# A nanobody interface with the helices of CHCHD7

The target was coiled-coil-helix-coiled-coil-helix domain-containing protein 7 (CHCHD7), a small protein from a laurasiatherian mammal. The site was mostly helical, mixing hydrophobic and aromatic side chains with many charged ones. The binder was a 126-residue nanobody, numbered sequentially along its chain rather than by an antibody scheme.

Target sequence: MPMVARRLRDPDINPCLSESDASTRCMDENNYDRERCSTYFLKYKNCRKFWNSIMVQRRQNGVTPSMPTAAERDEILGSMGKMPY

Starting binder: EVQLVESGGGLVQAGDSLRLSCTASGRTLSDDDNAWFRQAPGKEREFVSVILPNGSLTDYADSVRGRFSISADSAKNTVYLQMNSLKPEDTAVYYCAVLLVLSPGNLNPREFVEHWGQGTQVTVSS

A model of the two together, with the target as the first chain:
């Protein structure tokens, strides 16, 4: 397996991996009809927007890694009571 | 109407560097998943590099890792591909793209592109 695919599959590096997988599954199941998958793409984009905002905030505060790991993201989401995306 | 316009292509010799630019109208690239693809003669268009907003994630195809660098300038609404140590195998038309989703490991990554540029030719002679 190429190293590129392994890095992108690492949940500590790539947030929104489940959202991208859901989008991919929708496209595969619907013969790549983008219009049938628009809600999945929107959820993916909102997921990216949310975690990007957290990453920027952490970077400004000197927190490393600036993108939260999968475990840190679970803790943040758990504290919120509702899914932010 | 969204338009992506690539520039900076040309004819160079092996070992040279080039910087490609992709400037958008009708779209704010700093909010997007932005990618470069390339298509060599007789081959399918292939993924080269991706950059997510604010540089939150960058990645590269194995064939270019360590030689190519993707970056963005939000003030100019422009994404760049710096290509160093060019090889004849890098000869291709290079396309800027805005992604619907970054789909790791998908065999058809071009199906997940929302907008394509028109392409810029890079030719590397040995």
């Amino acid at each position: 397996m190429p190293m590129v695919a392994r890095r992108l599959r690492d949940p500590d590096i790539n947030p929104c991996l489940s959202e991208s997988d859901a989008s991919t599954r929708c496209m595969d199941e619907n013969n790549y009809d983008r219009e049938r998958c628009s809600t999945y793409f929107l959820k993916y984009k909102n997921c990216r927007k949310f975690w990007n905002s957290i990453m920027v905030q952490r970077r400004q505060n000197g927190v490393t890694p600036s993108m939260p790991t999968a475990a840190e993201r679970d803790e943040i989401l758990g504290s919120m009571g509702k899914m932010p995306y | 109407e969204v338009q992506l316009v690539e520039s900076g292509g040309g004819l160079v010799q092996a070992g040279d560097s080039l910087r490609l630019s992709c400037t958008a109208s009708g779209r704010t690239l700093s909010d997007d998943d932005n990618a470069w693809f390339r298509q060599a003669p007789g081959k399918e268009r292939e993924f080269v590099s991706v950059i997510l907003p604010n540089g939150s994630l960058t990645d590269y195809a194995d064939s270019v890792r360590g030689r190519f660098s993707i970056s963005a300038d939000s003030a100019k609404n422009t994404v760049y591909l710096q290509m160093n140590s060019l090889k004849p195998e890098d000869t291709a038309v290079y396309y800027c793209a805005v992604l619907l989703v970054l789909s790791p490991g998908n065999l058809n990554p071009r199906e997940f592109v929302e907008h394509w540029g028109q392409g810029t030719q890079v030719t590397v002679s040995s």

All structures and effects on binding described here are computed predictions, and none was measured.

## CDR3 and the neighbouring CDR2

The first mutant combined L99N and L100Y in CDR3. Leu99 had grazed the target's Lys45, while Leu100 lay against the target's Arg34 and Phe41. The pair left the predicted hold looser than in the starting design. Asn99 made a backbone hydrogen bond to Lys45 and Tyr100 kept the leucine's partners, but binder Leu102 lost its backbone bond to target Tyr44. A larger ring at 100 may have nudged the loop aside.

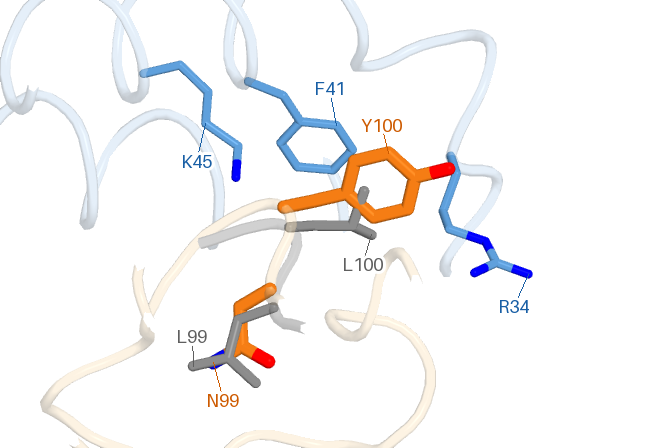
L99N and L100Y beside target Arg34, Phe41 and Lys45, with old side chains gray, new ones orange and target residues blue. These views use one predicted model apiece and draw its polar contacts as dashes; some don't hold up in repeat predictions, and the text doesn't count them.

T58P in CDR2 came with N108I in CDR3. Thr58 had only brushed the target's Arg7, and Asn108 had no lasting contact. This sequence was predicted to bind about as tightly as the start, which was retained. Pro58 formed a backbone hydrogen bond to Arg7, and Ile108 stayed clear of the target, suggesting that neither position bore much load.

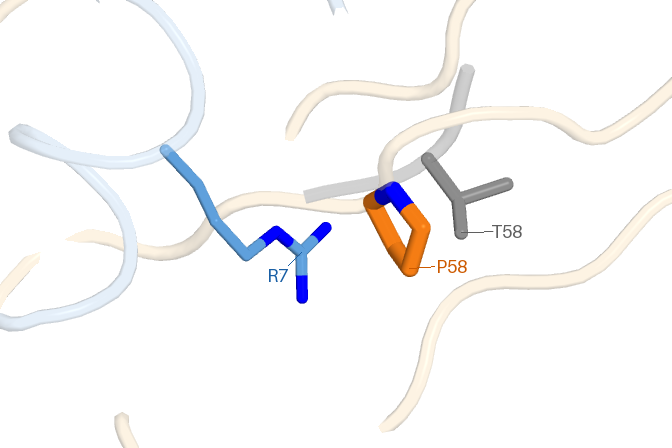
T58P near target Arg7.

L102F and G105S both lay in CDR3. Leu102 had rested on the target's Leu8 and bonded through its backbone to the target's Tyr44, whereas Gly105 had no steady partner. In this mutant the modelled hold was stronger, and it became the best design so far. Phe102 kept both interactions, and Ser105 hydrogen-bonded to target Arg9. Fuller hydrophobic contact or the added polar bond could have been responsible.

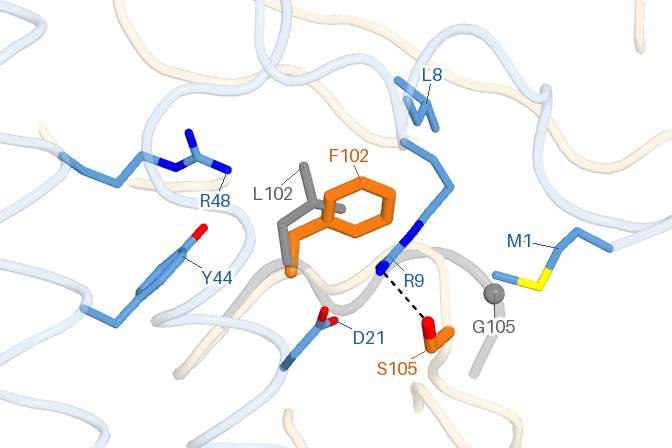
L102F and G105S with target Leu8, Arg9 and Tyr44.

The next mutant carried L57I, F102I and N108T. Leu57 had touched target Leu8 and Asn14, Phe102 met Leu8 and Tyr44, and Asn108 had come to hydrogen-bond with target Tyr32. Swapping these in gave an about equally good predicted binder, and they were not kept. Ile57 added contact with target Ile13, Ile102 kept Leu8 but lost the backbone bond, and Thr108 let go of Tyr32. Isoleucine seemed an adequate hydrophobic substitute at 57 and 102.

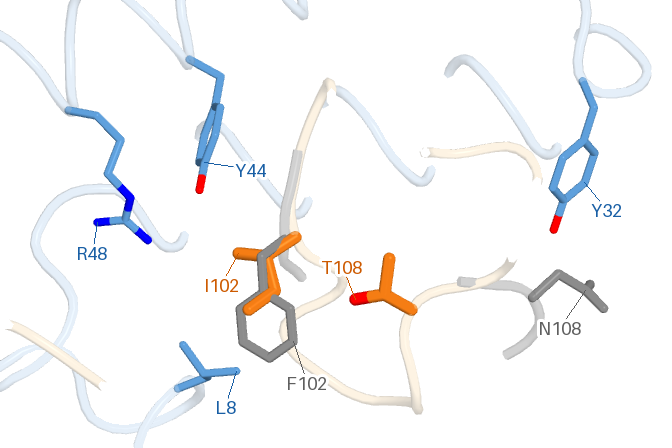
F102I and N108T with target Leu8, Tyr32 and Tyr44.

## The Phe41 patch and the Leu8 patch

L100W and E114D changed the leucine lying on target Arg34 and Phe41 and a glutamate that by then only skimmed Arg34 and Lys45. They loosened the predicted hold relative to the best design so far. Trp100 touched only Phe41, Asp114 had no stable contact, and binder Val113 lost its backbone bond to Arg34. Like tyrosine, tryptophan may have been too bulky at 100, though neither was tested alone.

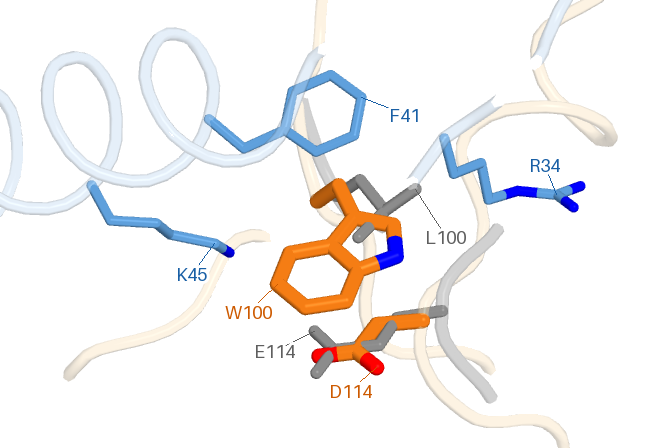
L100W and E114D near target Arg34, Phe41 and Lys45.

L57Y and D59H replaced CDR2 residues that both leaned on the target's Leu8, with Leu57 also reaching its Asn14. The resulting sequence was predicted to bind more loosely and was dropped. Tyr57 met target Arg7, Leu8 and Ile13, and His59 stayed on Leu8, but binder Ser105 and Asn108 lost their hydrogen bonds to the target. The rings may have shifted the binder, and removing an acid near Arg7 may also have hurt.

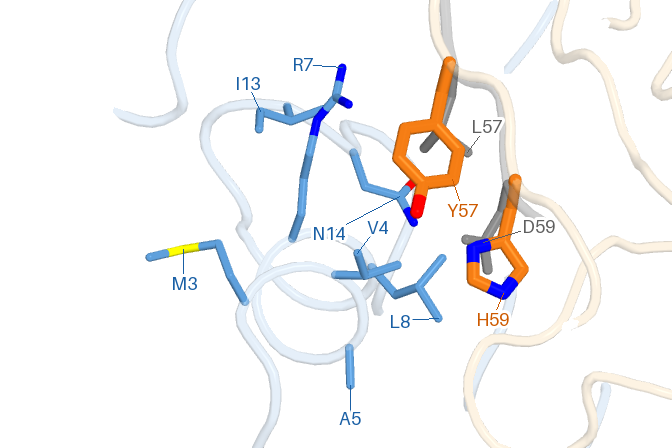
L57Y and D59H with target Arg7, Leu8, Ile13 and Asn14.

## Polar contacts along the helices

P53E in CDR2 was paired with S103N in CDR3. Pro53 had made glancing contact with target Asn52 and Met55, and Ser103 sat against target Ser20. In this mutant the computed hold was stronger, so both changes were carried forward. Glu53 formed a salt bridge with target Lys45 and a backbone bond to Asn52. Asn103 hydrogen-bonded to the Ser20 backbone and to target Asp21 and Thr24. An acid plausibly suited the basic helix, and an amide, which both donates and accepts hydrogen bonds, suited the polar one. Their shares could not be separated.

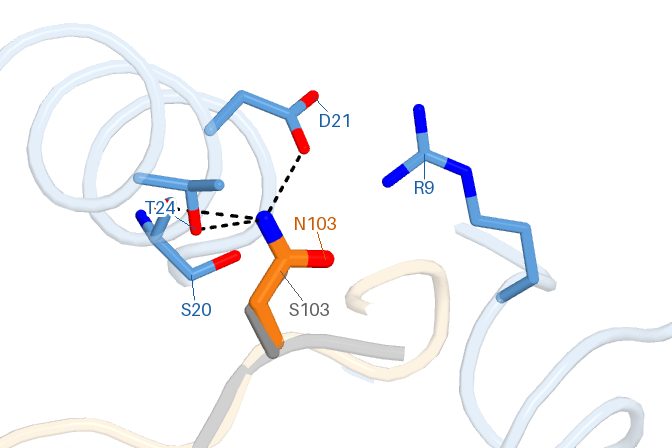
S103N among target Arg9, Ser20, Asp21 and Thr24.

D33P, D59S and F112I spanned all three CDRs. Asp33 had hydrogen-bonded to target Tyr44, Asp59 had bonded to the backbone of target Arg7 and Leu8, and Phe112 had covered target Thr24, Met27 and Tyr32. The changes left the binder about as good in predicted affinity and were set aside. Pro33 and Ile112 made only faint contact, and Ser59 kept just Leu8. A new salt bridge from binder Glu53 to target Arg48 may have compensated, but the contacts did not fully explain such tolerance.

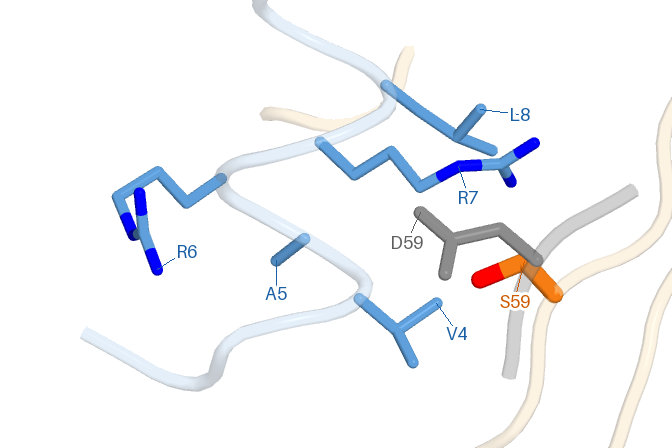
D59S beside target Ala5, Arg7 and Leu8.

## The CDR3 rim and the target's N-terminal region

N106R and E114D altered residues with marginal contacts, Asn106 with target Val4 and Thr24, and Glu114 with target Arg34. The predicted hold remained about as it was, and the best design so far stood. Arg106 formed a salt bridge with target Asp28, and Asp114 formed one with Arg34. Exposed ion pairs compete with water and may have added little, while some binder contacts with target Val4 and Asn14 disappeared.

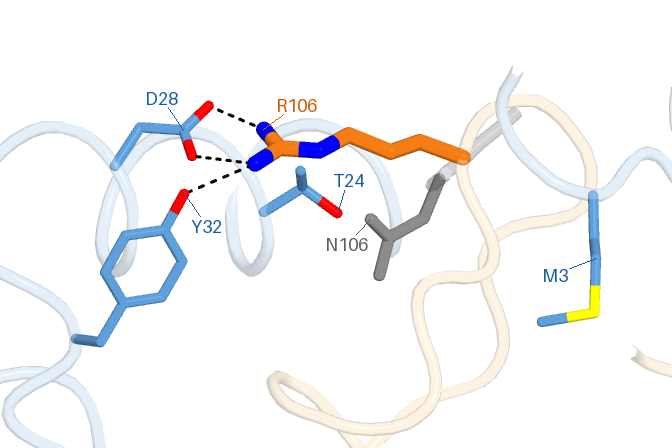
N106R near target Thr24, Asp28 and Tyr32.

S105L was then tried with N106R. Ser105 had hydrogen-bonded to the target's Arg9, and Asn106 lay lightly against its Val4 and Thr24. The sequence was predicted to bind with much the same tightness and was not adopted. Leu105 leaned on Arg9 without the bond, and Arg106 again reached target Asp28. The serine's bond thus appeared replaceable.

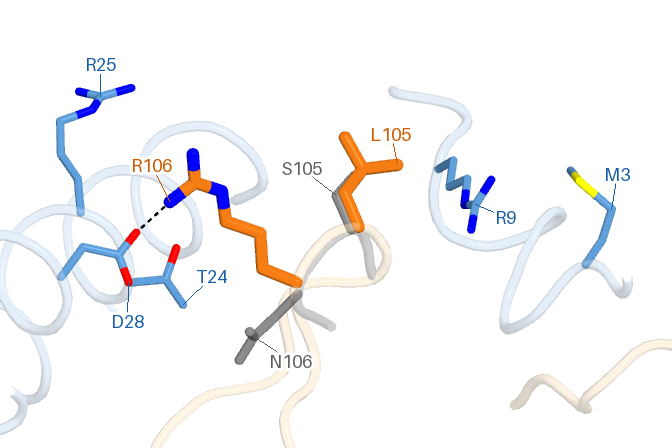
S105L and N106R with target Arg9, Thr24 and Asp28.

Another mutant combined L57R, D59Y and L107I. Leu57 had contacted target Leu8, Ile13 and Asn14, Asp59 had bonded to the backbone of target Arg7 and Leu8, and Leu107 had touched target Pro2. Here the modelled hold was weaker. Arg57 bonded to the Ile13 backbone but brought positive charge close to target Arg48. Tyr59 lay on target Val4 and Leu8 without the aspartate's bonds, and Ile107 lost contact. Repulsion or crowding was a plausible cause, since the smaller Ser59 had been tolerated without those bonds.

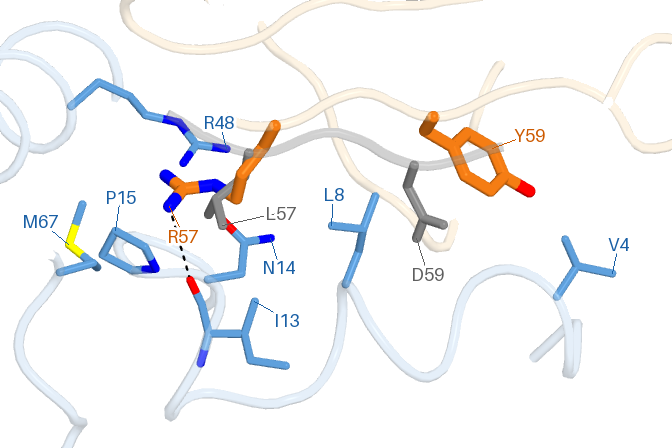
L57R and D59Y with target Val4, Leu8, Ile13 and Arg48.

N106R, P109D and E114D were made together. Pro109 had rested on target Val4, while Asn106 grazed target Val4 and Thr24, and Glu114 grazed target Arg34. Swapping in these changes gave a stronger predicted binder, the new best design so far. Arg106 and Asp114 again paired with target Asp28 and Arg34. Because those changes without P109D had been neutral, P109D appeared to tip the balance. Asp109 had no steady target contact, so any benefit was probably indirect, perhaps through loop shape or overall charge.

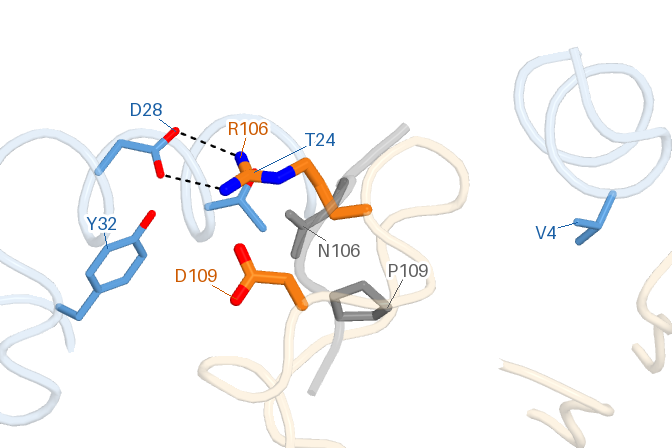
N106R and P109D near target Val4, Thr24, Asp28 and Tyr32.

## The centre of CDR3

V101N, F102R and S105F changed the middle of the loop. Val101 had nestled among target Ser20, Ser23, Phe41 and Tyr44, Phe102 lay on target Leu8, and Ser105 by then only brushed target Arg9. The predicted hold became far looser. Asn101 hydrogen-bonded to both target serines but lost Phe41, Arg102 left Leu8 and approached the like-charged target Arg48, and Phe105 lay on Arg9. The new polar bonds probably could not repay lost hydrophobic contact and added repulsion.

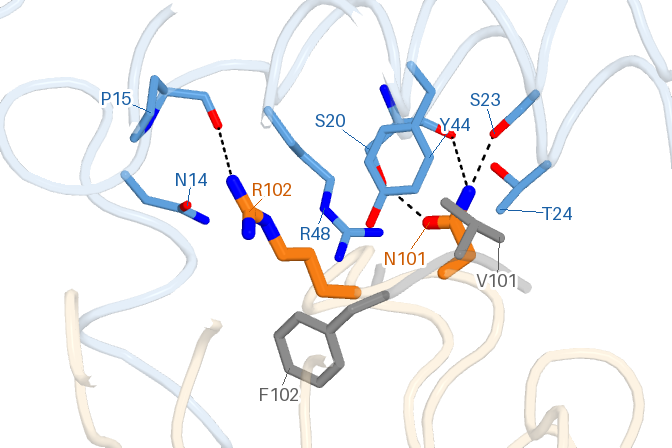
V101N and F102R with target Ser20, Ser23, Tyr44 and Arg48.

D33Y in CDR1 accompanied P104V. Asp33 had hydrogen-bonded to target Tyr44, and Pro104 had fitted against target Leu8, Arg9 and Leu17. This sequence was predicted to bind far more loosely. Tyr33 touched Tyr44 and target Arg48 without the bond, and Val104 kept only Arg9. Since Pro33 had been tolerated, the missing bond seemed a less likely cause than tyrosine's bulk or the loss of the proline's fit and rigidity at 104.

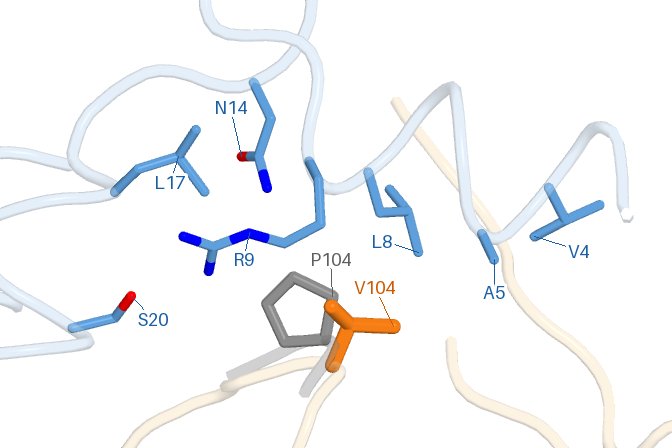
P104V beside target Leu8, Arg9 and Leu17.

P104Y and F112Y replaced that same proline and the phenylalanine covering target Thr24, Met27 and Tyr32. In this mutant the computed hold was weaker. Tyr112 kept those partners and added a bond to the Thr24 backbone. Tyr104 retained target Arg9 and Leu17 but lost Leu8, and binder Asp59 lost its salt bridge to target Arg7. Both proline replacements had given up Leu8, suggesting that its compact ring fitted this spot particularly well.

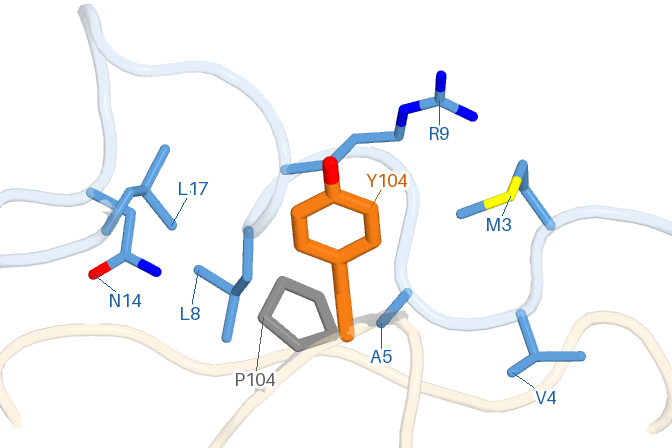
P104Y beside target Leu8, Arg9 and Leu17.

S105L was paired with the reversion D114E. Ser105 had lain at the edge of target Arg9, and Asp114 had formed the salt bridge with target Arg34. The changes left an about equally good predicted binder and were not kept. Leu105 rested on Arg9, while Glu114 only skimmed Arg34, implying that this bridge contributed modestly at most.

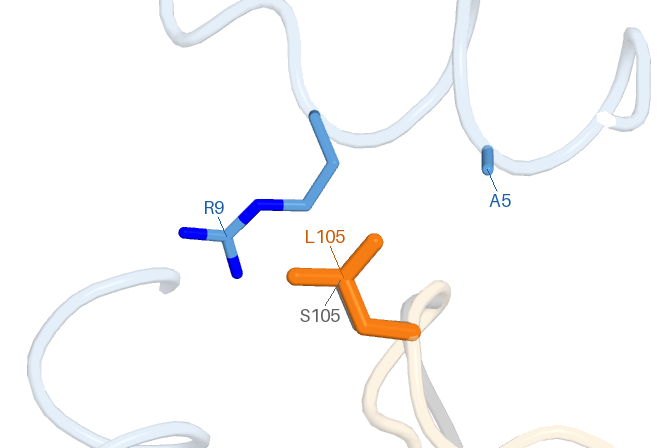
S105L near target Ala5 and Arg9.

## The whole interface

The best design overall carried P53E, L102F, S103N, G105S, N106R, P109D and E114D. It was predicted to bind far better than the start, with a confidently modelled interface.

Final binder: EVQLVESGGGLVQAGDSLRLSCTASGRTLSDDDNAWFRQAPGKEREFVSVILENGSLTDYADSVRGRFSISADSAKNTVYLQMNSLKPEDTAVYYCAVLLVFNPSRLNDREFVDHWGQGTQVTVSS

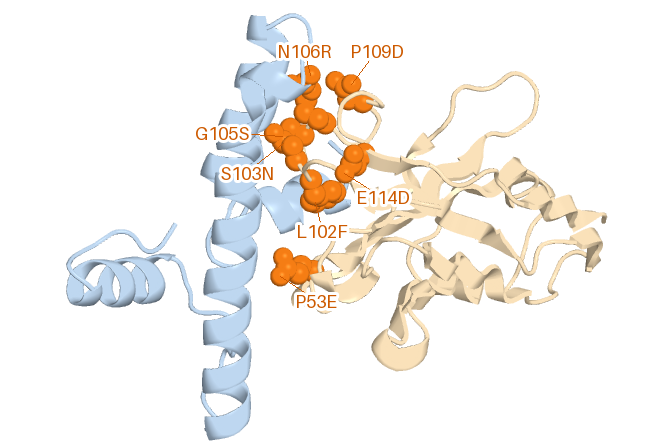
The final complex, with the target pale blue, the binder pale orange and side chains that differ from the start as orange spheres.

The predictions favored a hydrophobic CDR3 centre, though changes always came in groups and single-position preferences remain inferences. Binder Leu100 and Val101 covered the target's Phe41, with Val101 also meeting its Tyr44. Phenylalanine or a similar hydrophobe at 102 and proline at 104 covered the target's Leu8, and the proline also reached its Leu17.

Around that centre, the favored binder had a hydrogen-bonding amide at 103 facing target Asp21 and Thr24, an acid at 53 near target Arg48 and Lys49, an aliphatic residue at 57, and a small polar residue at 59. Aspartate at 109 seemed to help indirectly. Positions 105 and 108 were permissive, and salt bridges from 106 and 114 were not enough by themselves.

The predictions disfavored mutants with large aromatics at 33, 57, 59 or 100, a polar residue at 101, replacement of Pro104, or arginine at 57 or 102, where it approached the target's Arg48.